User: The surface this nanobody covers on the bacterial chemotaxis protein CheY is mostly helical, with a loop alongside.

CheY: MTRILILDDDYLVRDMLERLMRRARYDVETAEDGAQALRLHRRHPVDLVITGILTPGEKGLGTLAEFRRSDPAVKIIAISGGGRIGPLSGMRAAALSGADRTFAKPVDTALLLAAVEELSAPPRLRSISSFENTPASQGR

Starting nanobody: QVQLVESGGGLVQVGGSLRLSCVVSGSDFILSIIGWYRQAPGKRREMVADIIGNVLPEYAGSVKGRFTISRDNAKKTSYLQMNNVKPEDTGVYYCRLDFGSDYWGQGTQVTVSS

Co-folded model of the target and the binder:
């Protein structure tokens, strides 16, 4: 089961995202700040992080970069609340900092859920000469 | 100010269909849970269906396969399509918005007659 860490300092956004991901049958951890998120990940690594980014480059990017440095394999979705400047600057900064996907607030739930599913999918199967797993367990 | 206005209730014959609507105003609609609940005389209010955002609807077992919840985020409206209605579907139907707090409509009566 894919483990997801949701990091956002906005309780309402965090709560709704948690409920969305749990209804989609993911295992969910939540954090309200970057230090808590990094501690949770170190103790029990997650497969995917959904992190909020406050207005362009100011908050969240440091935490995102630390996740990427400490865990090259973790998938990262950034959600930008760009506001007055627009979300595009925050989304671009997050992509440059290592985010695999980016979204603007308010978050489109169908698109977010599709991105989580895509990023949680296993890599393409190796040929049948791989002896590590059964073909069914290595589904595309 | 969050407001929920239900409509579409009324009299429907057994086996018939009815569509309930709930228009939401005064709040961010997209990242929320919209649900439909019902209360029959002498019974507790029970969940009928809910949907988070516009995805992953859930249903009470008694209505699964007969009712469909949907949501049009652009119109800030939730729908409950009731098909193949039965006498036990009679009751007051309430719309609920869960967005940090619970918000309820005033309810709309559905009466199933043979």
């Amino acid at each position: 089961m894919t483990r997801i860490l949701i990091l956002d300092d906005d309780y309402l956004v965090r709560d709704m995202l948690e409920r969305l991901m749990r209804r989609a049958r993911y295992d969910v951890e939540t954090a309200e700040d970057g230090a808590q998120a990094l501690r949770l990940h170190r103790r029990h690594p997650v497969d995917l992080v959904i992190t909020g980014i406050l207005t362009p480059g100011e908050k969240g990017l440091g935490t995102l970069a630390e996740f990427r440095r400490s865990d090259p394999a973790v998938k990262i979705i950034a959600i930008s609340g760009g506001g007055r400047i627009g979300p595009l600057s925050g989304m671009r900064a997050a992509a440059l900092s290592g985010a695999d996907r980016t979204f603007a607030k308010p978050v489109d739930t169908a698109l977010l859920l599709a991105a989580v599913e895509e990023l949680s999918a296993p890599p393409r199967l190796r040929s049948i000469s791989s002896f590590e797993n059964t073909p069914a367990s290595q589904g595309r | 100010q969050v407001q929920l206005v239900e409509s579409g209730g009324g009299l429907v014959q057994v086996g018939g269909s009815l569509r309930l609507s709930c228009v939401v105003s005064g709040s961010d609609f997209i990242l929320s849970i919209i649900g439909w609940y019902r209360q029959a005389p002498g019974k507790r209010r029970e969940m009928v269906a809910d949907i988070i955002g516009n995805v992953l609807p859930e249903y009470a077992g008694s209505v699964k396969g007969r009712f469909t919840i949907s949501r049009d985020n652009a119109k800030k409206t939730s729908y409950l399509q009731m098909n193949n209605v039965k006498p036990e579907d009679t009751g007051v139907y309430y719309c609920r918005l869960d967005f940090g707090s619970d918000y309820w409509g005033q309810g709309t009566q559905v009466t199933v007659s043979s």

How do they meet?

Advisor: The nanobody's CDR1 rests on CheY's Val13, Met16, Leu17 and Pro106. CDR2 runs from CheY's Arg23 across Leu20 to Thr109 and Leu113, and CDR3 pairs with CheY's Arg19. Numbering is sequential along each chain, not an antibody scheme. All structures and outcomes here are computed predictions, not measurements.

User: Would mutating the nanobody's isoleucine 30 to threonine let it outcompete the starting design?

Advisor: Yes, it is predicted to. Ile30 packs against CheY's Pro106, whereas the smaller, polar Thr30 only grazes Pro106 and Val107. Meanwhile the nanobody's Phe99 gains packing on CheY's Leu12, which may explain the improvement. Thr30 carries forward.

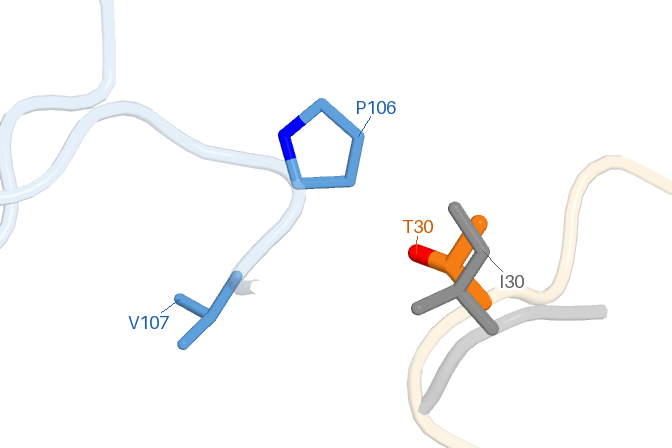
Isoleucine 30 to threonine near CheY's Pro106 and Val107, with the old side chain gray, the new one orange and target residues blue. These views use one predicted model apiece and draw its polar contacts as dashes; the discussion ignores those that don't recur across predictions.

User: Is aspartate 50 to leucine worth pursuing?

Advisor: No, predicted binding is far worse. Asp50 forms a salt bridge with CheY's Arg23, and the candidate has no reliable pose. Leucine cannot pair with that positive charge, a likely cause.

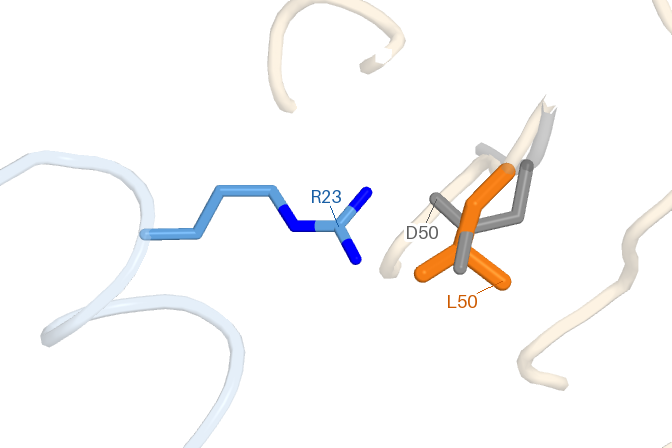
Aspartate 50 to leucine, overlaid on the earlier pose beside CheY's Arg23.

User: Is binding diminished by glycine 53 to serine with aspartate 98 to glutamate?

Advisor: Yes, in the prediction. Glu98 keeps the salt bridge to CheY's Arg19. Ser53 packs on and hydrogen-bonds to CheY's Thr109, which glycine only brushes, but the nanobody's Asn54 loses its backbone hydrogen bond there and Val55 its packing. Serine may gain its contact at its neighbors' expense.

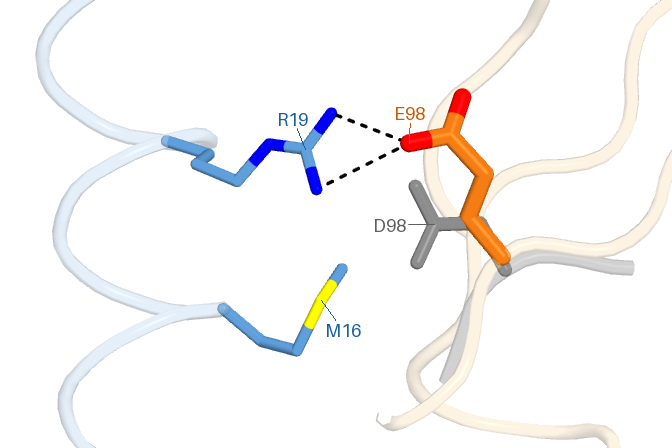
Aspartate 98 to glutamate near CheY's Met16 and Arg19.

User: Would phenylalanine 99 to leucine with glycine 100 to tyrosine beat the best design so far?

Advisor: No, it is expected to lose badly. Phe99 lies against CheY's Leu12 and Met16, while Leu99 makes no lasting contact. Tyr100 reaches CheY's Tyr11 and Leu12, but that apparently cannot replace the lost ring.

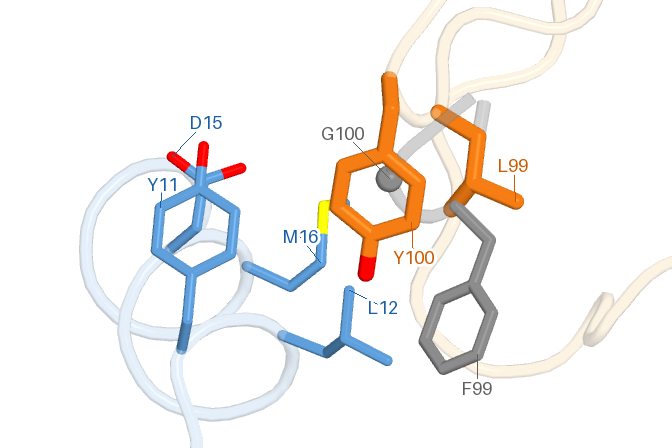
Phenylalanine 99 to leucine and glycine 100 to tyrosine near CheY's Tyr11, Leu12, Asp15 and Met16.

User: Does phenylalanine 99 to tyrosine with serine 101 to arginine merit pursuing?

Advisor: Yes, it is modelled to bind better. Tyr99 keeps an aromatic ring on CheY's Leu12 and Met16, and neither serine nor arginine at 101 touches the target steadily. The contacts don't explain the gain, and both mutations carry forward.

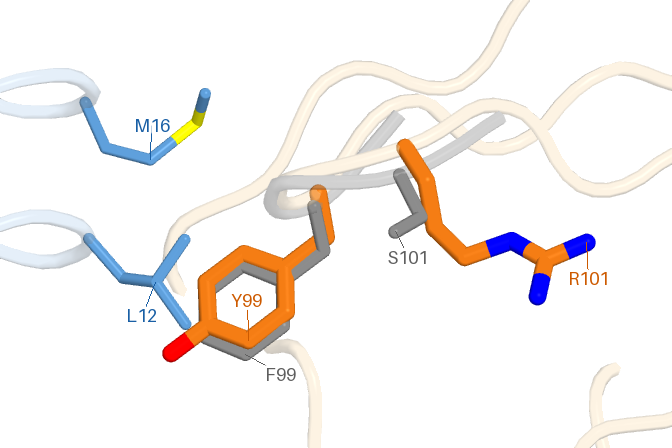
Phenylalanine 99 to tyrosine and serine 101 to arginine near CheY's Leu12 and Met16.

User: Does binding suffer with threonine 30 to phenylalanine, isoleucine 51 to tryptophan and tyrosine 99 to valine?

Advisor: Yes, severely, by prediction, and no convincing pose emerges. Valine removes the ring from CheY's Leu12 and Met16, while bulky aromatics replace two residues that only skim the target. Any of these could be responsible.

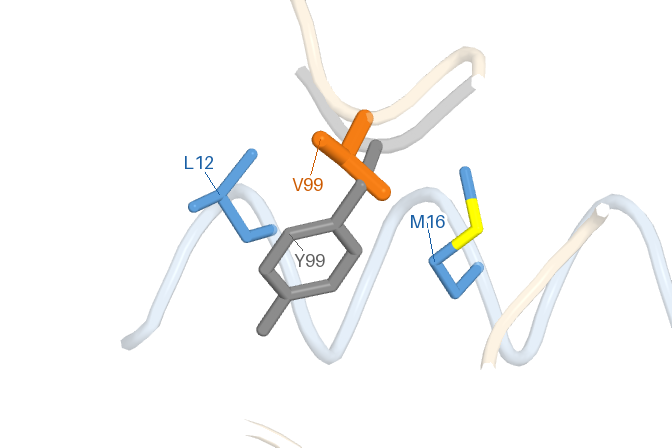
Tyrosine 99 to valine, overlaid on the earlier pose near CheY's Leu12 and Met16.

User: Would serine 32 to glycine, isoleucine 52 to valine and asparagine 54 to tyrosine together outcompete the best design so far?

Advisor: No, the candidate is predicted to fall far behind, with its placement uncertain. Ser32 only brushes CheY's Met16, but Ile52 packs against CheY's Arg19, Leu20 and Arg23, and Asn54 hydrogen-bonds to Thr109 and Ala110. Shortening one and enlarging the other may disturb both patches.

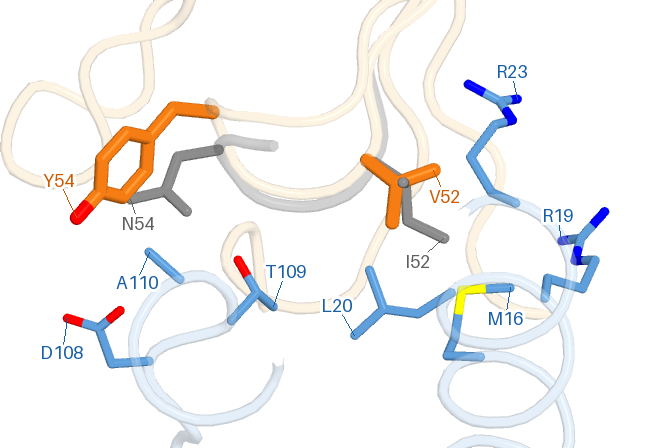
Isoleucine 52 to valine and asparagine 54 to tyrosine near CheY's Arg19, Leu20, Arg23, Thr109 and Ala110.

User: Is threonine 30 to glycine with asparagine 54 to aspartate worth taking further?

Advisor: No, computed binding is worse. Gly30 gives up the light contact with CheY's Pro106, Val107 and Thr109. Asp54 still hydrogen-bonds to Thr109 but loses asparagine's backbone bond there and its bond to Ala110. A negative charge near CheY's Asp108 may also be unwelcome.

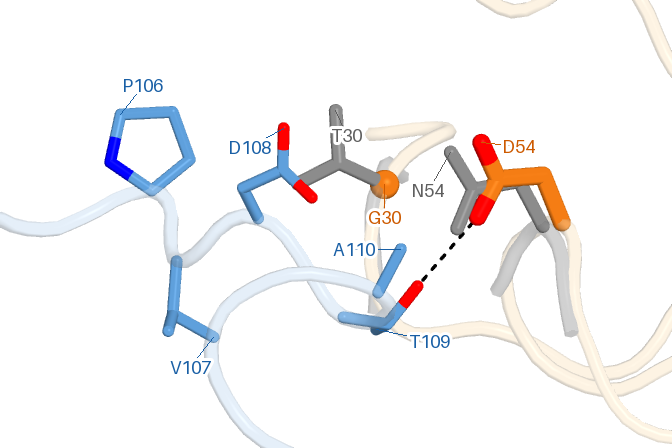
Asparagine 54 to aspartate and threonine 30 to glycine near CheY's Pro106 through Ala110.

User: Is binding weakened by leucine 31 to tyrosine with isoleucine 51 to glutamate?

Advisor: Yes, greatly, in the model. Leu31 sits on CheY's Met16 and Leu17; Tyr31 leaves Leu17 for Pro106 and Val107, hydrogen-bonding to the latter's backbone. Glu51, like isoleucine, only grazes CheY's Arg23. The nanobody's Ile33, Ile52 and Gly53 gain contacts, but Asn54 loses its bonds to CheY's Thr109 and Tyr99 leaves Met16, suggesting a costly shift in fit.

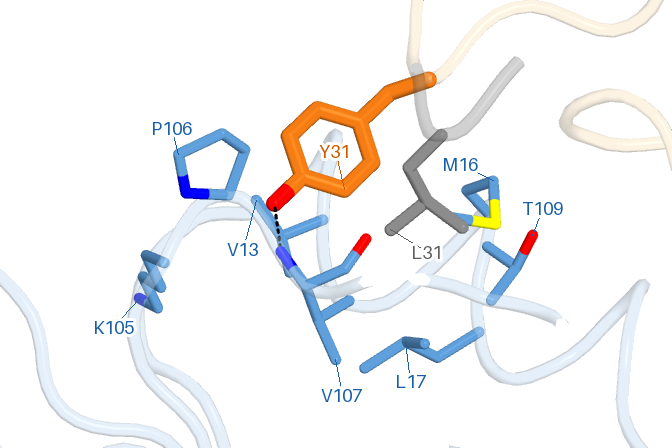
Leucine 31 to tyrosine near CheY's Met16, Leu17, Pro106 and Val107.

User: Would glycine 53 to arginine win against the best design so far?

Advisor: No, it is expected to lose heavily, and it has no dependable pose. Gly53 lies beside CheY's Thr109, near hydrophobic residues, where a long, charged side chain probably finds no room.

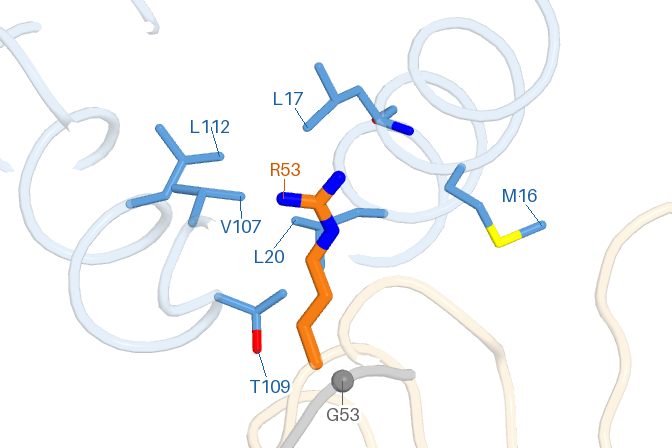
Glycine 53 to arginine, overlaid on the earlier pose near CheY's Met16, Leu17, Leu20 and Thr109.

User: Is leucine 31 to phenylalanine with aspartate 98 to glutamate worth pursuing?

Advisor: No, it is predicted to bind worse. Phe31 keeps CheY's Met16 and Leu17 and adds Thr109, the nanobody's Ile33 gains packing on Met16, and Glu98 still pairs with CheY's Arg19. These contacts don't explain the decline, though the larger ring may fit less comfortably.

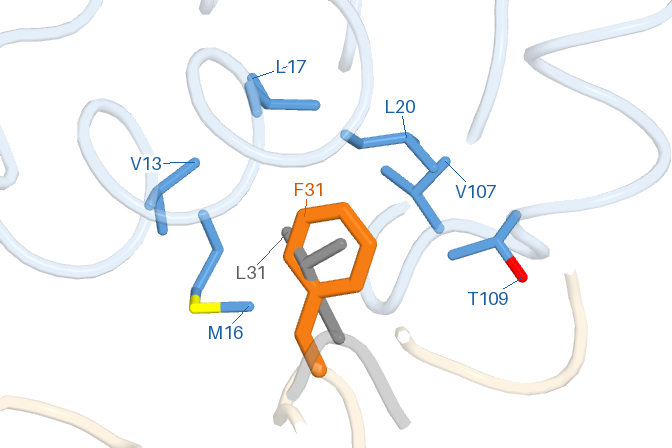
Leucine 31 to phenylalanine near CheY's Met16, Leu17 and Thr109.

User: Does binding drop with glycine 53 to leucine, glutamate 58 to leucine and tyrosine 99 to histidine?

Advisor: Yes, predicted binding drops sharply, leaving no trustworthy pose. Leu53 may crowd CheY's Thr109, Leu58 cannot keep glutamate's salt bridge to Arg23, and His99 offers Leu12 and Met16 a smaller, more polar ring. Their effects can't be separated.

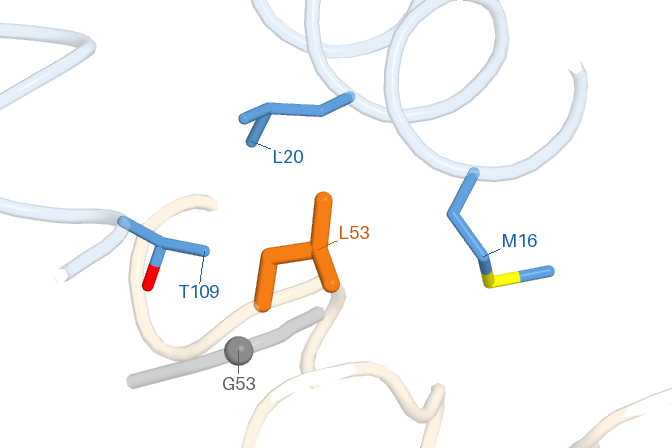
Glycine 53 to leucine, overlaid on the earlier pose near CheY's Met16, Leu20 and Thr109.

User: Would leucine 31 to valine, glycine 53 to proline and glutamate 58 to serine outdo the best design so far?

Advisor: No, the candidate is modelled as far weaker, with no settled pose. Valine may fall short of CheY's Met16 and Leu17, and serine short of Arg23, while proline restricts the backbone where glycine allows a turn.

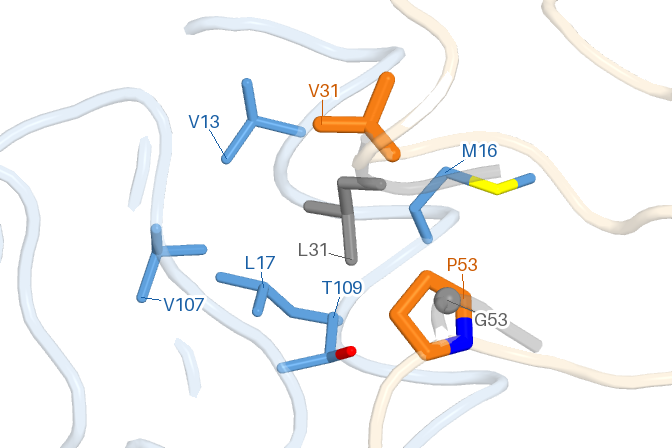
Leucine 31 to valine and glycine 53 to proline, overlaid on the earlier pose near CheY's Met16, Leu17 and Thr109.

User: Are leucine 31 to methionine, isoleucine 33 to phenylalanine and aspartate 50 to asparagine worth pursuing together?

Advisor: No, expected binding is far worse and the pose is unresolved. Asn50 removes a charge paired with CheY's Arg23, Met31 reshapes the side chain on Met16 and Leu17, and Phe33 adds bulk where isoleucine only skims the helix. The lost salt bridge is one plausible cause.

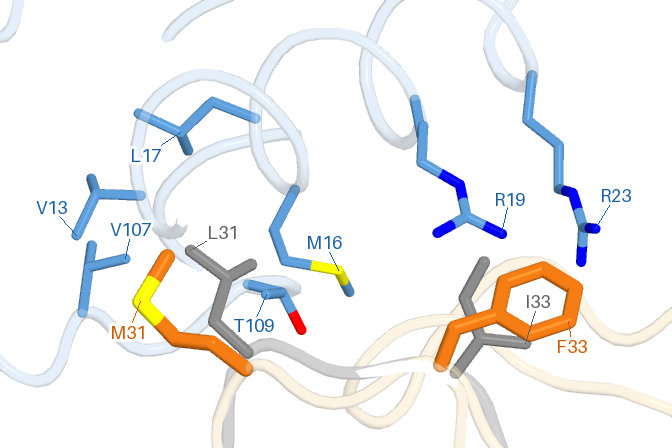
Leucine 31 to methionine and isoleucine 33 to phenylalanine near CheY's Met16, Leu17, Arg19 and Arg23.

User: Is binding diminished by leucine 31 to aspartate, serine 32 to lysine and asparagine 54 to glutamine?

Advisor: Yes, the predicted loss is large, with no credible pose. The first two bring charges toward CheY's hydrophobic Met16, where burying them would be costly. Glutamine may be too long to preserve asparagine's hydrogen bonds to Thr109.

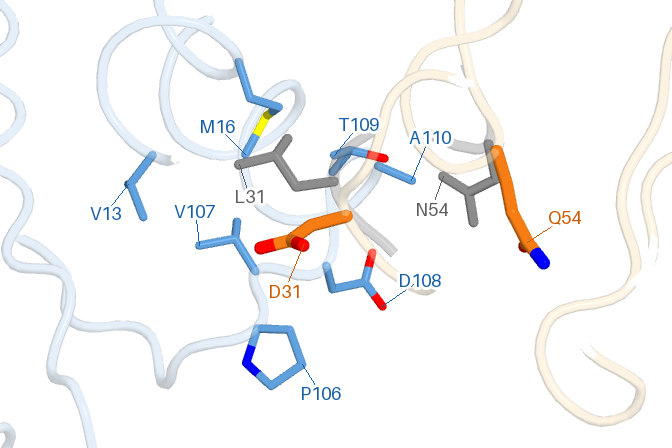
Leucine 31 to aspartate and asparagine 54 to glutamine near CheY's Val13, Met16, Thr109 and Ala110.

User: Would threonine 30 to phenylalanine, leucine 56 to glutamate and aspartate 98 to tyrosine outcompete the best design so far?

Advisor: No, the candidate is computed to trail badly and cannot be placed reliably. Leu56 packs against CheY's Arg23, Ala24 and Leu113, a largely nonpolar spot that probably suits glutamate poorly. Tyr98 forfeits the salt bridge to Arg19, and Phe30 adds bulk by the loop.

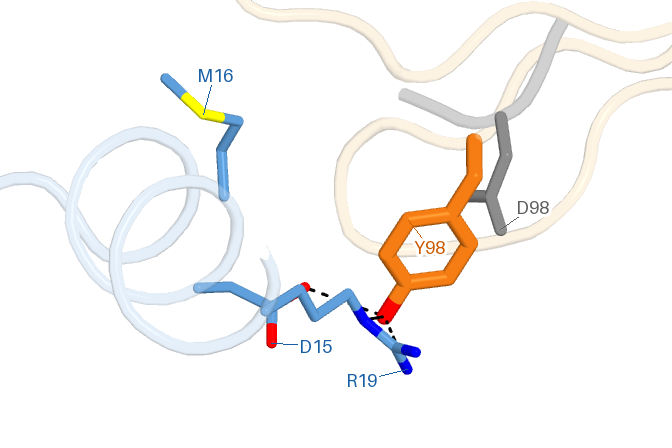
Aspartate 98 to tyrosine near CheY's Asp15, Met16 and Arg19.

User: Is it worth combining asparagine 54 to threonine, glutamate 58 to glutamine and aspartate 98 to glutamate?

Advisor: Yes, predicted binding improves. Thr54 keeps both kinds of hydrogen bond to CheY's Thr109 but not the bond to Ala110. Gln58 still packs on CheY's Arg23, without a salt bridge, and Glu98 stays paired with Arg19. The contacts reveal no source for the gain, and all three mutations carry forward.

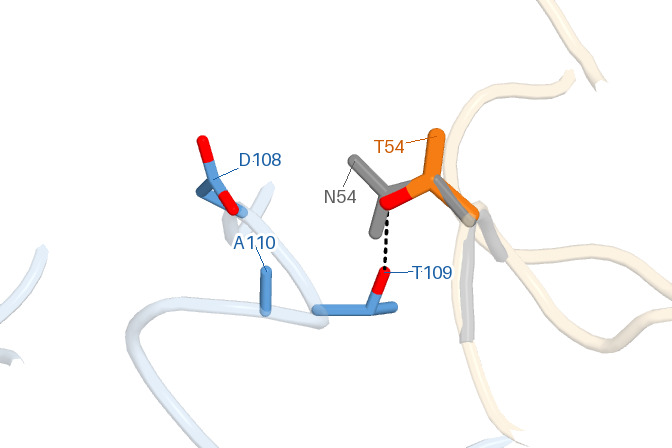
Asparagine 54 to threonine near CheY's Asp108, Thr109 and Ala110.

User: Does aspartate 50 to glutamate reduce binding?

Advisor: Yes, drastically, according to the prediction, and no reliable pose remains. The charge is unchanged, so the salt bridge with CheY's Arg23 seems to depend on aspartate's shorter reach too.

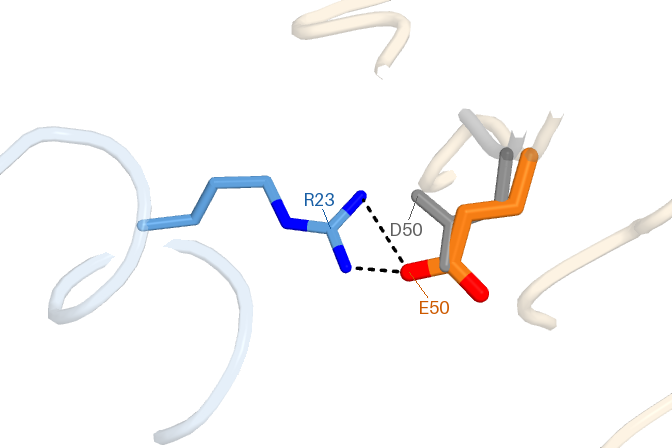
Aspartate 50 to glutamate beside CheY's Arg23.

User: Which design is best overall?

Advisor: The one with Thr30, Thr54, Gln58, Glu98, Tyr99 and Arg101. It has a confidently modelled interface and is predicted to bind far better than the start.

Final nanobody: QVQLVESGGGLVQVGGSLRLSCVVSGSDFTLSIIGWYRQAPGKRREMVADIIGTVLPQYAGSVKGRFTISRDNAKKTSYLQMNNVKPEDTGVYYCRLEYGRDYWGQGTQVTVSS

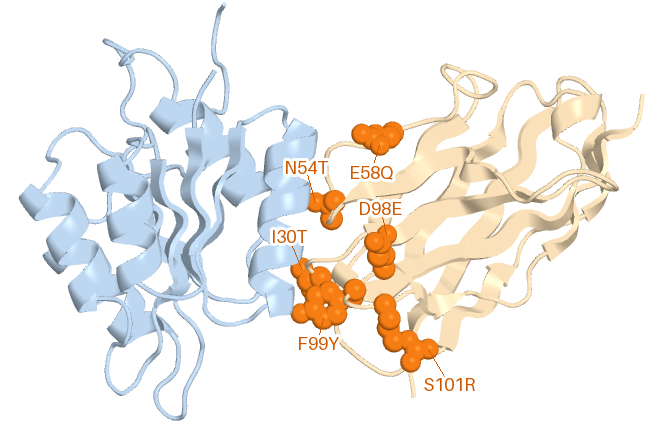
The final complex, with CheY pale blue, the nanobody pale orange and side chains that differ from the start as orange spheres.

User: What does this target want from a binder?

Advisor: The predictions favor acids facing its two arginines: aspartate specifically at nanobody position 50 for Arg23, and aspartate or glutamate at 98 for Arg19. Neutral glutamine suffices at 58.

They also favor fitted hydrophobic packing: Leu31 on CheY's Met16 and Leu17, Ile52 on Leu20, Val55 and Leu56 around Leu113, and tyrosine or phenylalanine at 99 on Leu12 and Met16. Near CheY's Thr109, they prefer glycine at 53 and a compact, neutral hydrogen-bonding residue at 54, with threonine at 30 beside the loop.

They disfavor side chains at 53, replacements for Asp50 or Leu31, losing the six-membered ring at 99, and charges against hydrophobic patches, though much of this rests on combined mutations.